A binder to this site on the Sporulation initiation factor Spo0A C-terminal domain-containing protein, from Eubacteriales, faces a mixed surface. Lysines and arginines share its helices and loops with a glutamate and a tryptophan, and covering charged groups costs hydration that new interactions must repay. The structures here are models, so every effect on binding is a prediction rather than a measurement.

Target sequence: MKIYSEDAYHLLHRLGATANYTGFSYLVRALQLCAEEPERLLLVTKWLYPDVAKQYGTNWKAVERNIRTVGRVIWNSNRPLLEDLARRELSQKPCTAQLLAILHASLLPSGSSTDEE

Starting antibody Fv: VH: DVQLQESGPSLVKPSQTLSLTCSVTGDSITDDYWSWIRKFPGNRLEYMGYVDDGGGTVYNPSLKSRISITRDTSKNQYYLDLNSVTTEDTATYYCANNNLEYWGQGTLVTVSA VL: DIVLTQSPATLSVTPGNSVSLSCRASQSVDKFLHWYQQKSHESPRLLIKAASERVSGIPSRFSGSGSGTDFTLSINSVETEDFGMYFCQQDSTLTDTFGGGTKLEIK

The two are predicted to dock like this:
Amino acid sequence: MKIYSEDAYHLLHRLGATANYTGFSYLVRALQLCAEEPERLLLVTKWLYPDVAKQYGTNWKAVERNIRTVGRVIWNSNRPLLEDLARRELSQKPCTAQLLAILHASLLPSGSSTDEE
Amino acid sequence: DVQLQESGPSLVKPSQTLSLTCSVTGDSITDDYWSWIRKFPGNRLEYMGYVDDGGGTVYNPSLKSRISITRDTSKNQYYLDLNSVTTEDTATYYCANNNLEYWGQGTLVTVSA
Amino acid sequence: DIVLTQSPATLSVTPGNSVSLSCRASQSVDKFLHWYQQKSHESPRLLIKAASERVSGIPSRFSGSGSGTDFTLSINSVETEDFGMYFCQQDSTLTDTFGGGTKLEIK
Repeated sequence: MKIYSEDAYHLLHRLGATANYTGFSYLVRALQLCAEEPERLLLVTKWLYPDVAKQYGTNWKAVERNIRTVGRVIWNSNRPLLEDLARRELSQKPCTAQLLAILHASLLPSGSSTDEE
Repeated sequence: DVQLQESGPSLVKPSQTLSLTCSVTGDSITDDYWSWIRKFPGNRLEYMGYVDDGGGTVYNPSLKSRISITRDTSKNQYYLDLNSVTTEDTATYYCANNNLEYWGQGTLVTVSA
Repeated sequence: DIVLTQSPATLSVTPGNSVSLSCRASQSVDKFLHWYQQKSHESPRLLIKAASERVSGIPSRFSGSGSGTDFTLSINSVETEDFGMYFCQQDSTLTDTFGGGTKLEIK
């Protein structure tokens, strides 16, 4: 399964995030890695953030903090779209792992036209 | 201005559970990761573990199944439970945020019969 | 786990003189090494983050240097309020670790 960078950029822009946030690039890369190995979502601090950090010459705490900042921007900018993507109402801002799971699921190709709902 | 304050008993008997509370003001506990650290007699510091912004936890392997960190987002508090304590668990316990920039004042817990 | 070894364990100094404290990591922590001061009956206080970035409000007599495995905290013209414990801490990996500390005491 393959996620196109353009699709992730477009989705994040619709959610109110822009590429000037450091966490924007981290989040796009994190989503690409999750598309390749969805198991990374089971423990993001062990199986996701360190690999993003390696690519950008930083540590896992900086990756997490910058993604969390983007999550707050999304929550404050377009909560309705985020809830549509989650297919449920969200009583509070999702944690970074939940945010990644919501975005990952929404970026998956349907596989066939019958799954494009 | 984030502030943290530990509370709980200062004396715990061997084999019991040590339970502490950290009260956080100036930030929501859903907006950071929150840590417990302890300092033994002799000035050795040990990182115990954290709870993340979604309630997940990571623990120092040396504490394995004895440690539990939980939180109550409605009270803006998080908690340490350390089971089956011995006198070797006598230490000053601190709560702190993820980057260890903000620390509580610390609370001395003595484990003694 | 990454082991941080601080030296010396105790450093005696006359106020007004300058000192350097060493922290060595068992493997590279890049720049993710931080320095704390802890005075008696107080919480640790972050002095230097990321090897060399002095935290706002910390006096300019404190400075940090190094990367990889070898790090130094320098205190120019030690003042009487500087006596206490100094710890290094790394967070380059999931498990934060601390050095054993250096006690700075009056000579």

The prefixes H: and L: mark the antibody's heavy and light chains, each numbered sequentially; unprefixed residues belong to the target. Each mutant is built on and compared with the working design, the best so far.

## Mutant 1

Changing H:asparagine 98 to leucine, in CDR-H3, makes predicted binding much weaker. The asparagine lies against Lys61 and forms a backbone hydrogen bond with it. The mutant has no reliable pose, but a hydrophobic side chain may be unwelcome beside this charge.

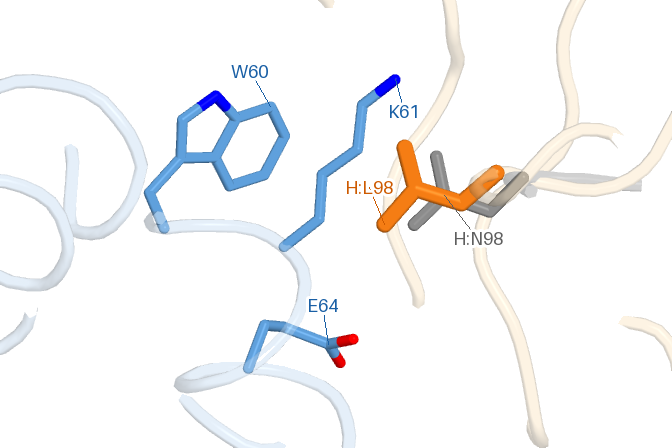
H:Asn98 to leucine near Trp60, Lys61 and Glu64, with the old side chain gray, the new one orange and target residues blue. The close-ups each come from a single predicted structure, whose polar contacts are dashed; the text goes by what most predictions agree on, which may be fewer bonds.

## Mutant 2

Together, H:valine 58 to aspartate (CDR-H2) and L:threonine 93 to glycine (CDR-L3) are expected to help. Where valine only grazes Thr45, aspartate rests against Lys46 and forms a salt bridge. That pairing plausibly offsets the loss of L:Thr93's backbone hydrogen bond to Trp60 and of L:Leu94's packing, though neither edit is tested alone. Both enter the working design.

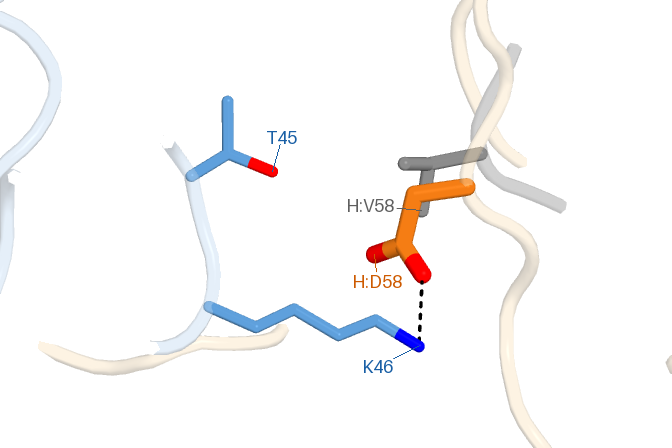
H:Val58 to aspartate, with Thr45 and Lys46.

## Mutant 3

Predicted binding is reduced by L:leucine 94 to tyrosine with L:aspartate 96 to threonine, both in CDR-L3. Tyrosine packs against Lys46, which leucine only brushes here, but neutral threonine gives up the salt bridge to Lys61. The lost charge pair may outweigh the added packing.

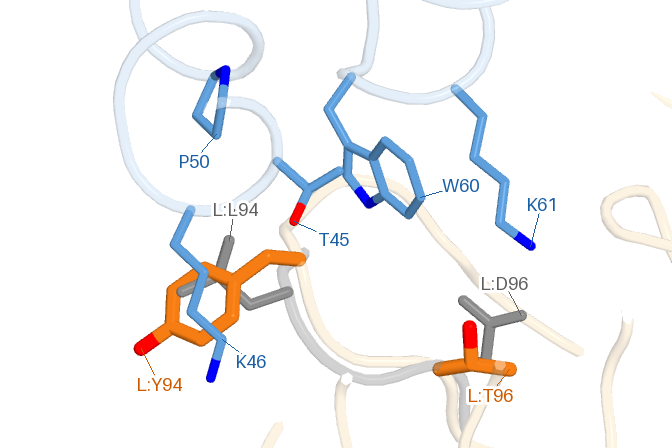
L:Leu94 to tyrosine and L:Asp96 to threonine, with Thr45, Lys46, Pro50, Trp60 and Lys61.

## Mutant 4

The CDR-H2 edit H:glycine 54 to alanine is expected to hurt. Either residue makes only glancing contact with Cys95, but H:Tyr50 loses its packing against Thr45. The loop may need glycine's backbone freedom.

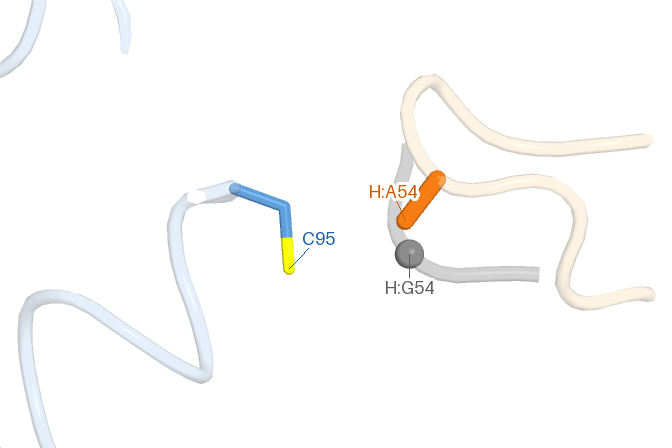
H:Gly54 to alanine, beside Cys95.

## Mutant 5

Also in CDR-H2, H:tyrosine 50 to histidine is predicted to diminish binding. Histidine still meets Trp60 but loses both the hydrogen bond and the packing with Thr45, probably because it is shorter.

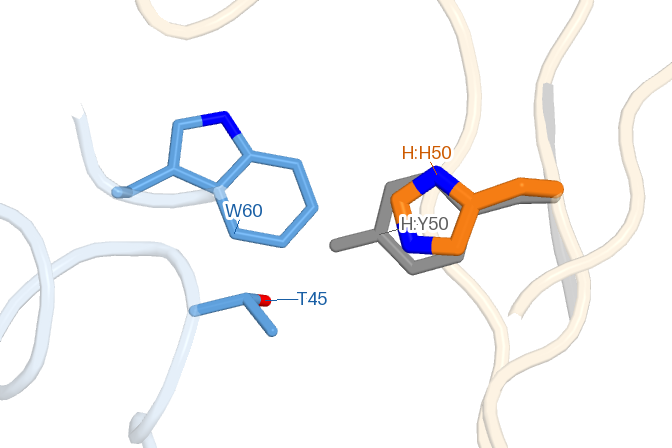
H:Tyr50 to histidine, with Thr45 and Trp60.

## Mutant 6

With H:aspartate 32 to serine (CDR-H1) and L:phenylalanine 32 to leucine (CDR-L1), predicted binding is far weaker. The edits remove the carboxylate paired with Arg68 and the ring lying against Thr58 and Asn59. No dependable pose emerges, and either loss could be responsible.

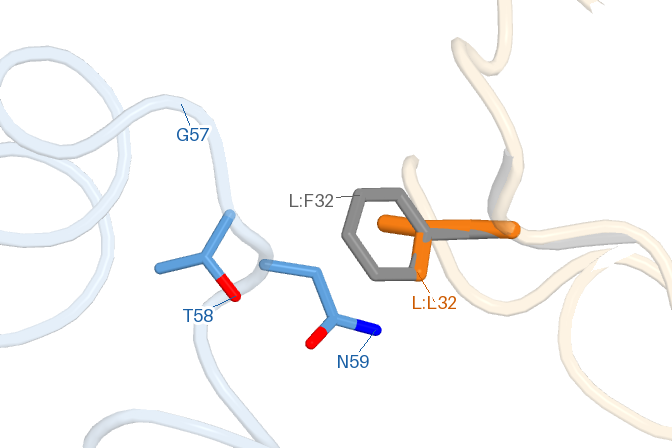
L:Phe32 to leucine near Gly57, Thr58 and Asn59, with the mutant overlaid on the earlier design's pose.

## Mutant 7

Combining H:asparagine 99 to aspartate (CDR-H3) with L:serine 92 to arginine (CDR-L3) is predicted to boost binding. The asparagine only skims Lys61 and Arg65, whereas the similarly sized aspartate forms a salt bridge with Arg65. Arginine, like the serine before it, hardly engages the target. Nearby, L:Leu94 replaces H:Asp58 in packing against Lys46. The new salt bridge is the likelier cause, though it is not isolated, and both edits are kept.

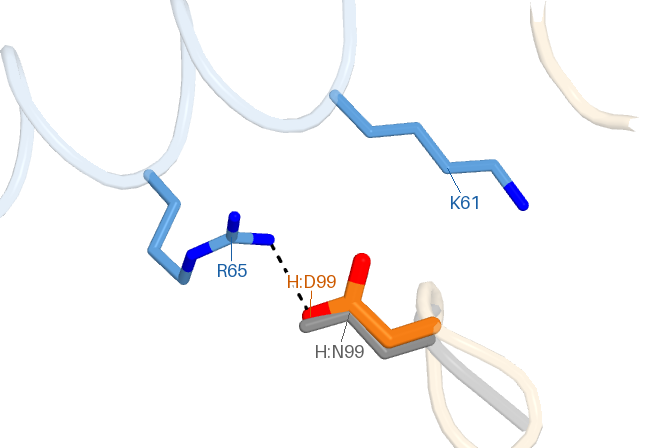
H:Asn99 to aspartate, with Lys61 and Arg65.

## Mutant 8

Predicted binding is weaker after L:aspartate 91 to glutamate, in CDR-L3. Glutamate preserves the hydrogen bonds to Asn59 and the packing and salt bridge with Lys61, while L:Leu94 loses its packing against Lys46. The extra methylene may shift the loop, so charge alone seems insufficient here.

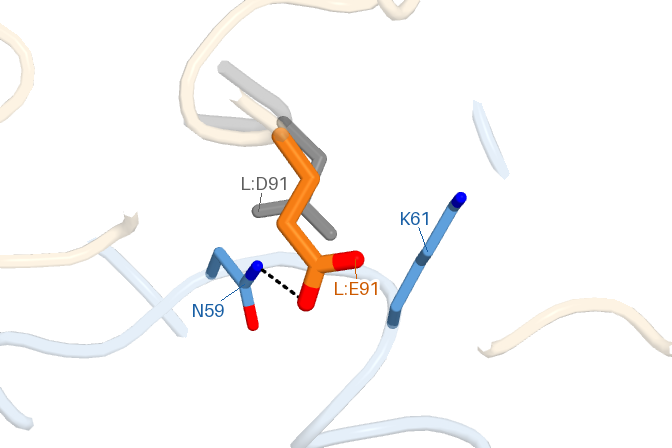
L:Asp91 to glutamate, with Asn59 and Lys61.

## Mutant 9

The edit H:aspartate 53 to threonine, in CDR-H2, is expected to hurt badly. The aspartate packs against Cys95 and hydrogen-bonds to the Thr96 backbone, despite sitting near the like charge of Glu64. Threonine scarcely reaches any of them, suggesting that the aspartate's fit is worth more than relief from repulsion.

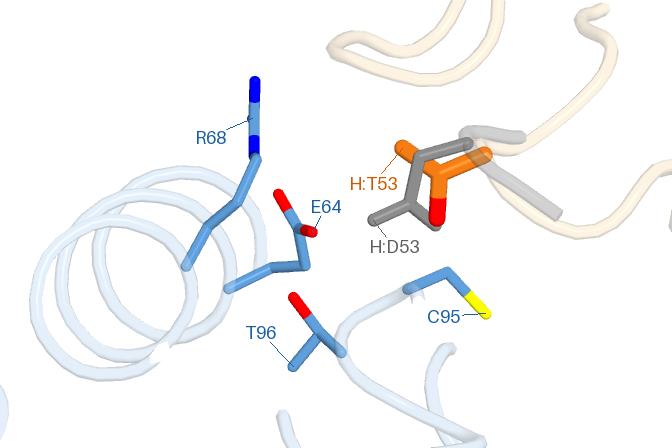
H:Asp53 to threonine, among Glu64, Arg68, Cys95 and Thr96.

## Mutant 10

When H:glycine 54 to alanine is paired with L:leucine 94 to phenylalanine, predicted binding is reduced. Alanine now packs against Cys95, while phenylalanine keeps leucine's contact with Lys46 but loses that with Pro50. Since the alanine was unfavorable alone, the phenylalanine's share is uncertain.

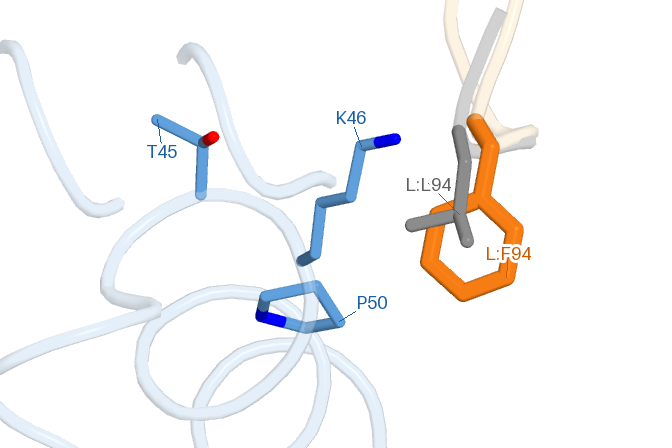
L:Leu94 to phenylalanine, with Thr45, Lys46 and Pro50.

## Mutant 11

Making H:aspartate 53 to asparagine alongside H:asparagine 98 to aspartate leaves predicted binding much weaker. The pair removes a charge beside Thr96 and adds one beside Lys61, preserving shape at both sites. The complex cannot be modeled with confidence, so the cause is unresolved. Lys61 already pairs with L:Asp91 and L:Asp96, and further negative charge there may be excessive.

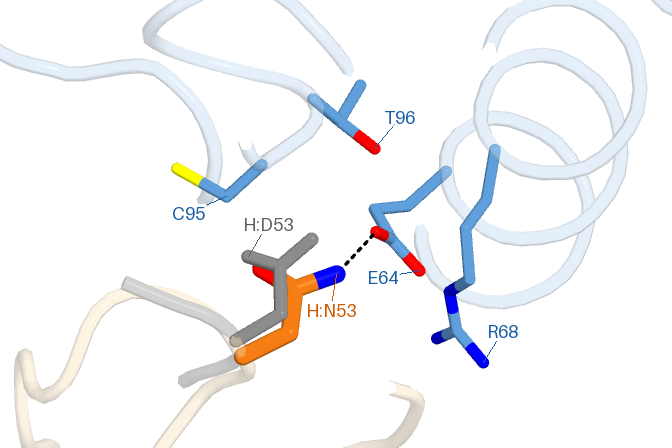
H:Asp53 to asparagine, near Glu64, Arg68, Cys95 and Thr96.

## Mutant 12

In CDR-H1, H:aspartate 31 to tryptophan is predicted to diminish binding. Tryptophan retains the backbone hydrogen bond to Arg68, adds one to Arg72, and packs against Arg72 and Lys93. These gains do not explain the outcome, although a negative charge may suit such basic surroundings better than an indole does.

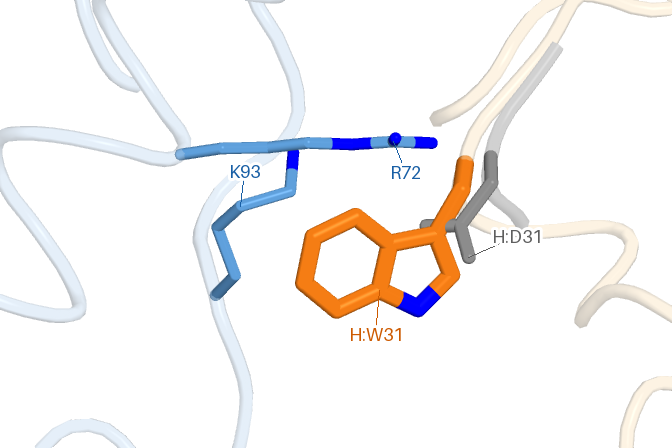
H:Asp31 to tryptophan, with Arg72 and Lys93.

## Mutant 13

Predicted binding is sharply reduced by H:aspartate 53 to glutamate together with H:aspartate 99 to serine. Glutamate keeps the aspartate's contacts and adds a hydrogen bond to Thr96. Serine, however, loses the Arg65 salt bridge and makes no lasting contact, and H:Tyr50 no longer packs against Thr45. The missing bridge is a plausible cause, but the longer acid may also contribute.

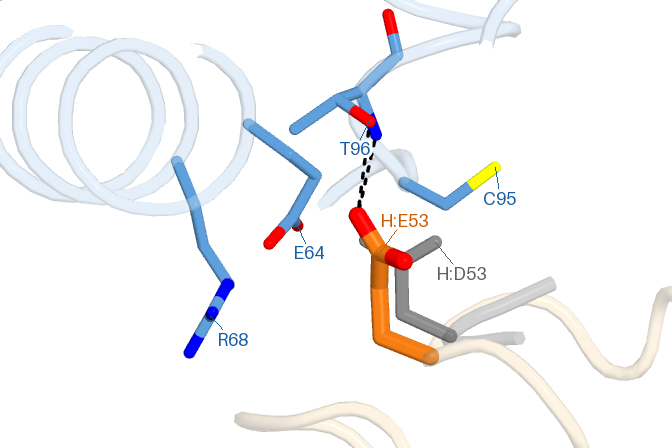
H:Asp53 to glutamate, among Glu64, Arg68, Cys95 and Thr96.

## Mutant 14

Introducing H:aspartate 32 to tryptophan and L:aspartate 91 to tyrosine is expected to hurt severely. Tryptophan makes only slight contact with Arg68, the aspartate's salt-bridge partner. Tyrosine leans on Asn59 but forfeits the hydrogen bonds there and the bridge to Lys61. Aromatic bulk appears a poor substitute for these polar pairings, though the edits cannot be separated.

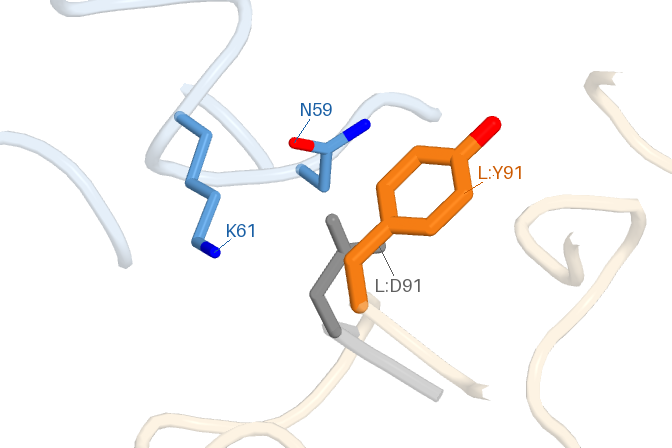
L:Asp91 to tyrosine, with Asn59 and Lys61.

## Mutant 15

With L:glycine 93 to alanine, in CDR-L3, predicted binding is improved. Glycine grazes Trp60 and alanine has no persistent target contact, so the effect is probably indirect, perhaps through a stiffer loop. L:Leu94 regains packing against Trp60, and H:Asp58 against Lys46. H:Tyr33 takes over the Thr45 hydrogen bond from H:Tyr50, which also loses its packing with Trp60. The alanine joins the working design.

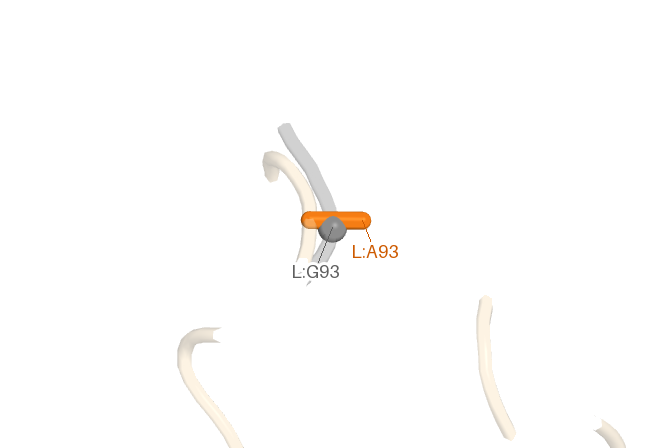
L:Gly93 to alanine, with no target residue near enough to draw.

## Mutant 16

The pair L:phenylalanine 32 to histidine and L:aspartate 96 to glycine is predicted to diminish binding greatly. It replaces the ring against Thr58 and Asn59 with a more polar one and removes a carboxylate from Lys61. The model settles on no trustworthy pose, leaving each edit's part unknown.

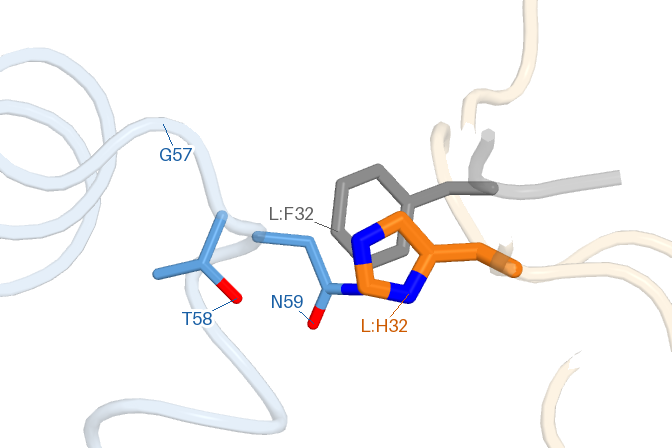
L:Phe32 to histidine, near Gly57, Thr58 and Asn59.

## The resulting design

Mutant 15 is the best overall, carrying H:Asp58, H:Asp99, L:Arg92 and L:Ala93. Its interface is confidently modeled, and its predicted binding is far stronger than that of the starting antibody.

Final sequence: VH: DVQLQESGPSLVKPSQTLSLTCSVTGDSITDDYWSWIRKFPGNRLEYMGYVDDGGGTDYNPSLKSRISITRDTSKNQYYLDLNSVTTEDTATYYCANNDLEYWGQGTLVTVSA VL: DIVLTQSPATLSVTPGNSVSLSCRASQSVDKFLHWYQQKSHESPRLLIKAASERVSGIPSRFSGSGSGTDFTLSINSVETEDFGMYFCQQDRALTDTFGGGTKLEIK

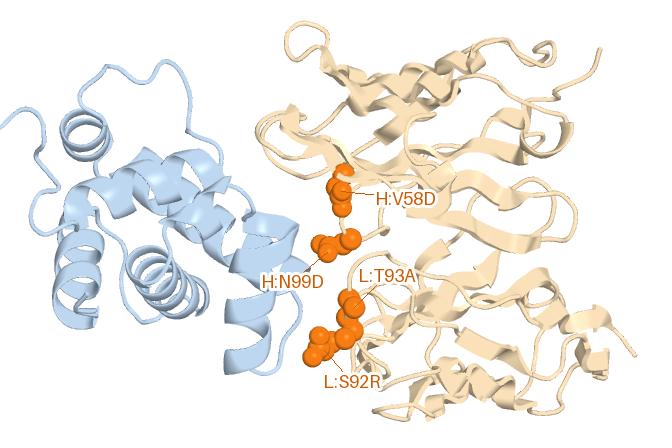
The final complex, with the target pale blue, the binder pale orange and side chains that differ from the start as orange spheres.

## What the target wants

The predictions favor aspartates facing the target's basic residues: L:Asp91 and L:Asp96 at Lys61, H:Asp58 at Lys46, H:Asp99 at Arg65, H:Asp32 at Arg68 and H:Asp31 near Lys93. Much of this evidence comes from paired edits, so the pattern is firmer than any single assignment. H:Asp53 is favored against Cys95 and Thr96 despite nearby Glu64, as is neutral, polar H:Asn98 beside Lys61.

Packing comes from H:Tyr33, H:Tyr50 and L:Leu94 around Thr45 and Trp60, and from the ring of L:Phe32 against Thr58 and Asn59. Small residues appear to support the loops, with glycine preferred at H:54 and alanine over glycine at L:93.

The predictions argue against trading interface aspartates for neutral or aromatic residues, lengthening L:Asp91, shortening H:Tyr50 or placing leucine at H:98. Added contacts alone are no assurance of stronger predicted binding, and on this surface well-placed charge appears to count for more than bulk.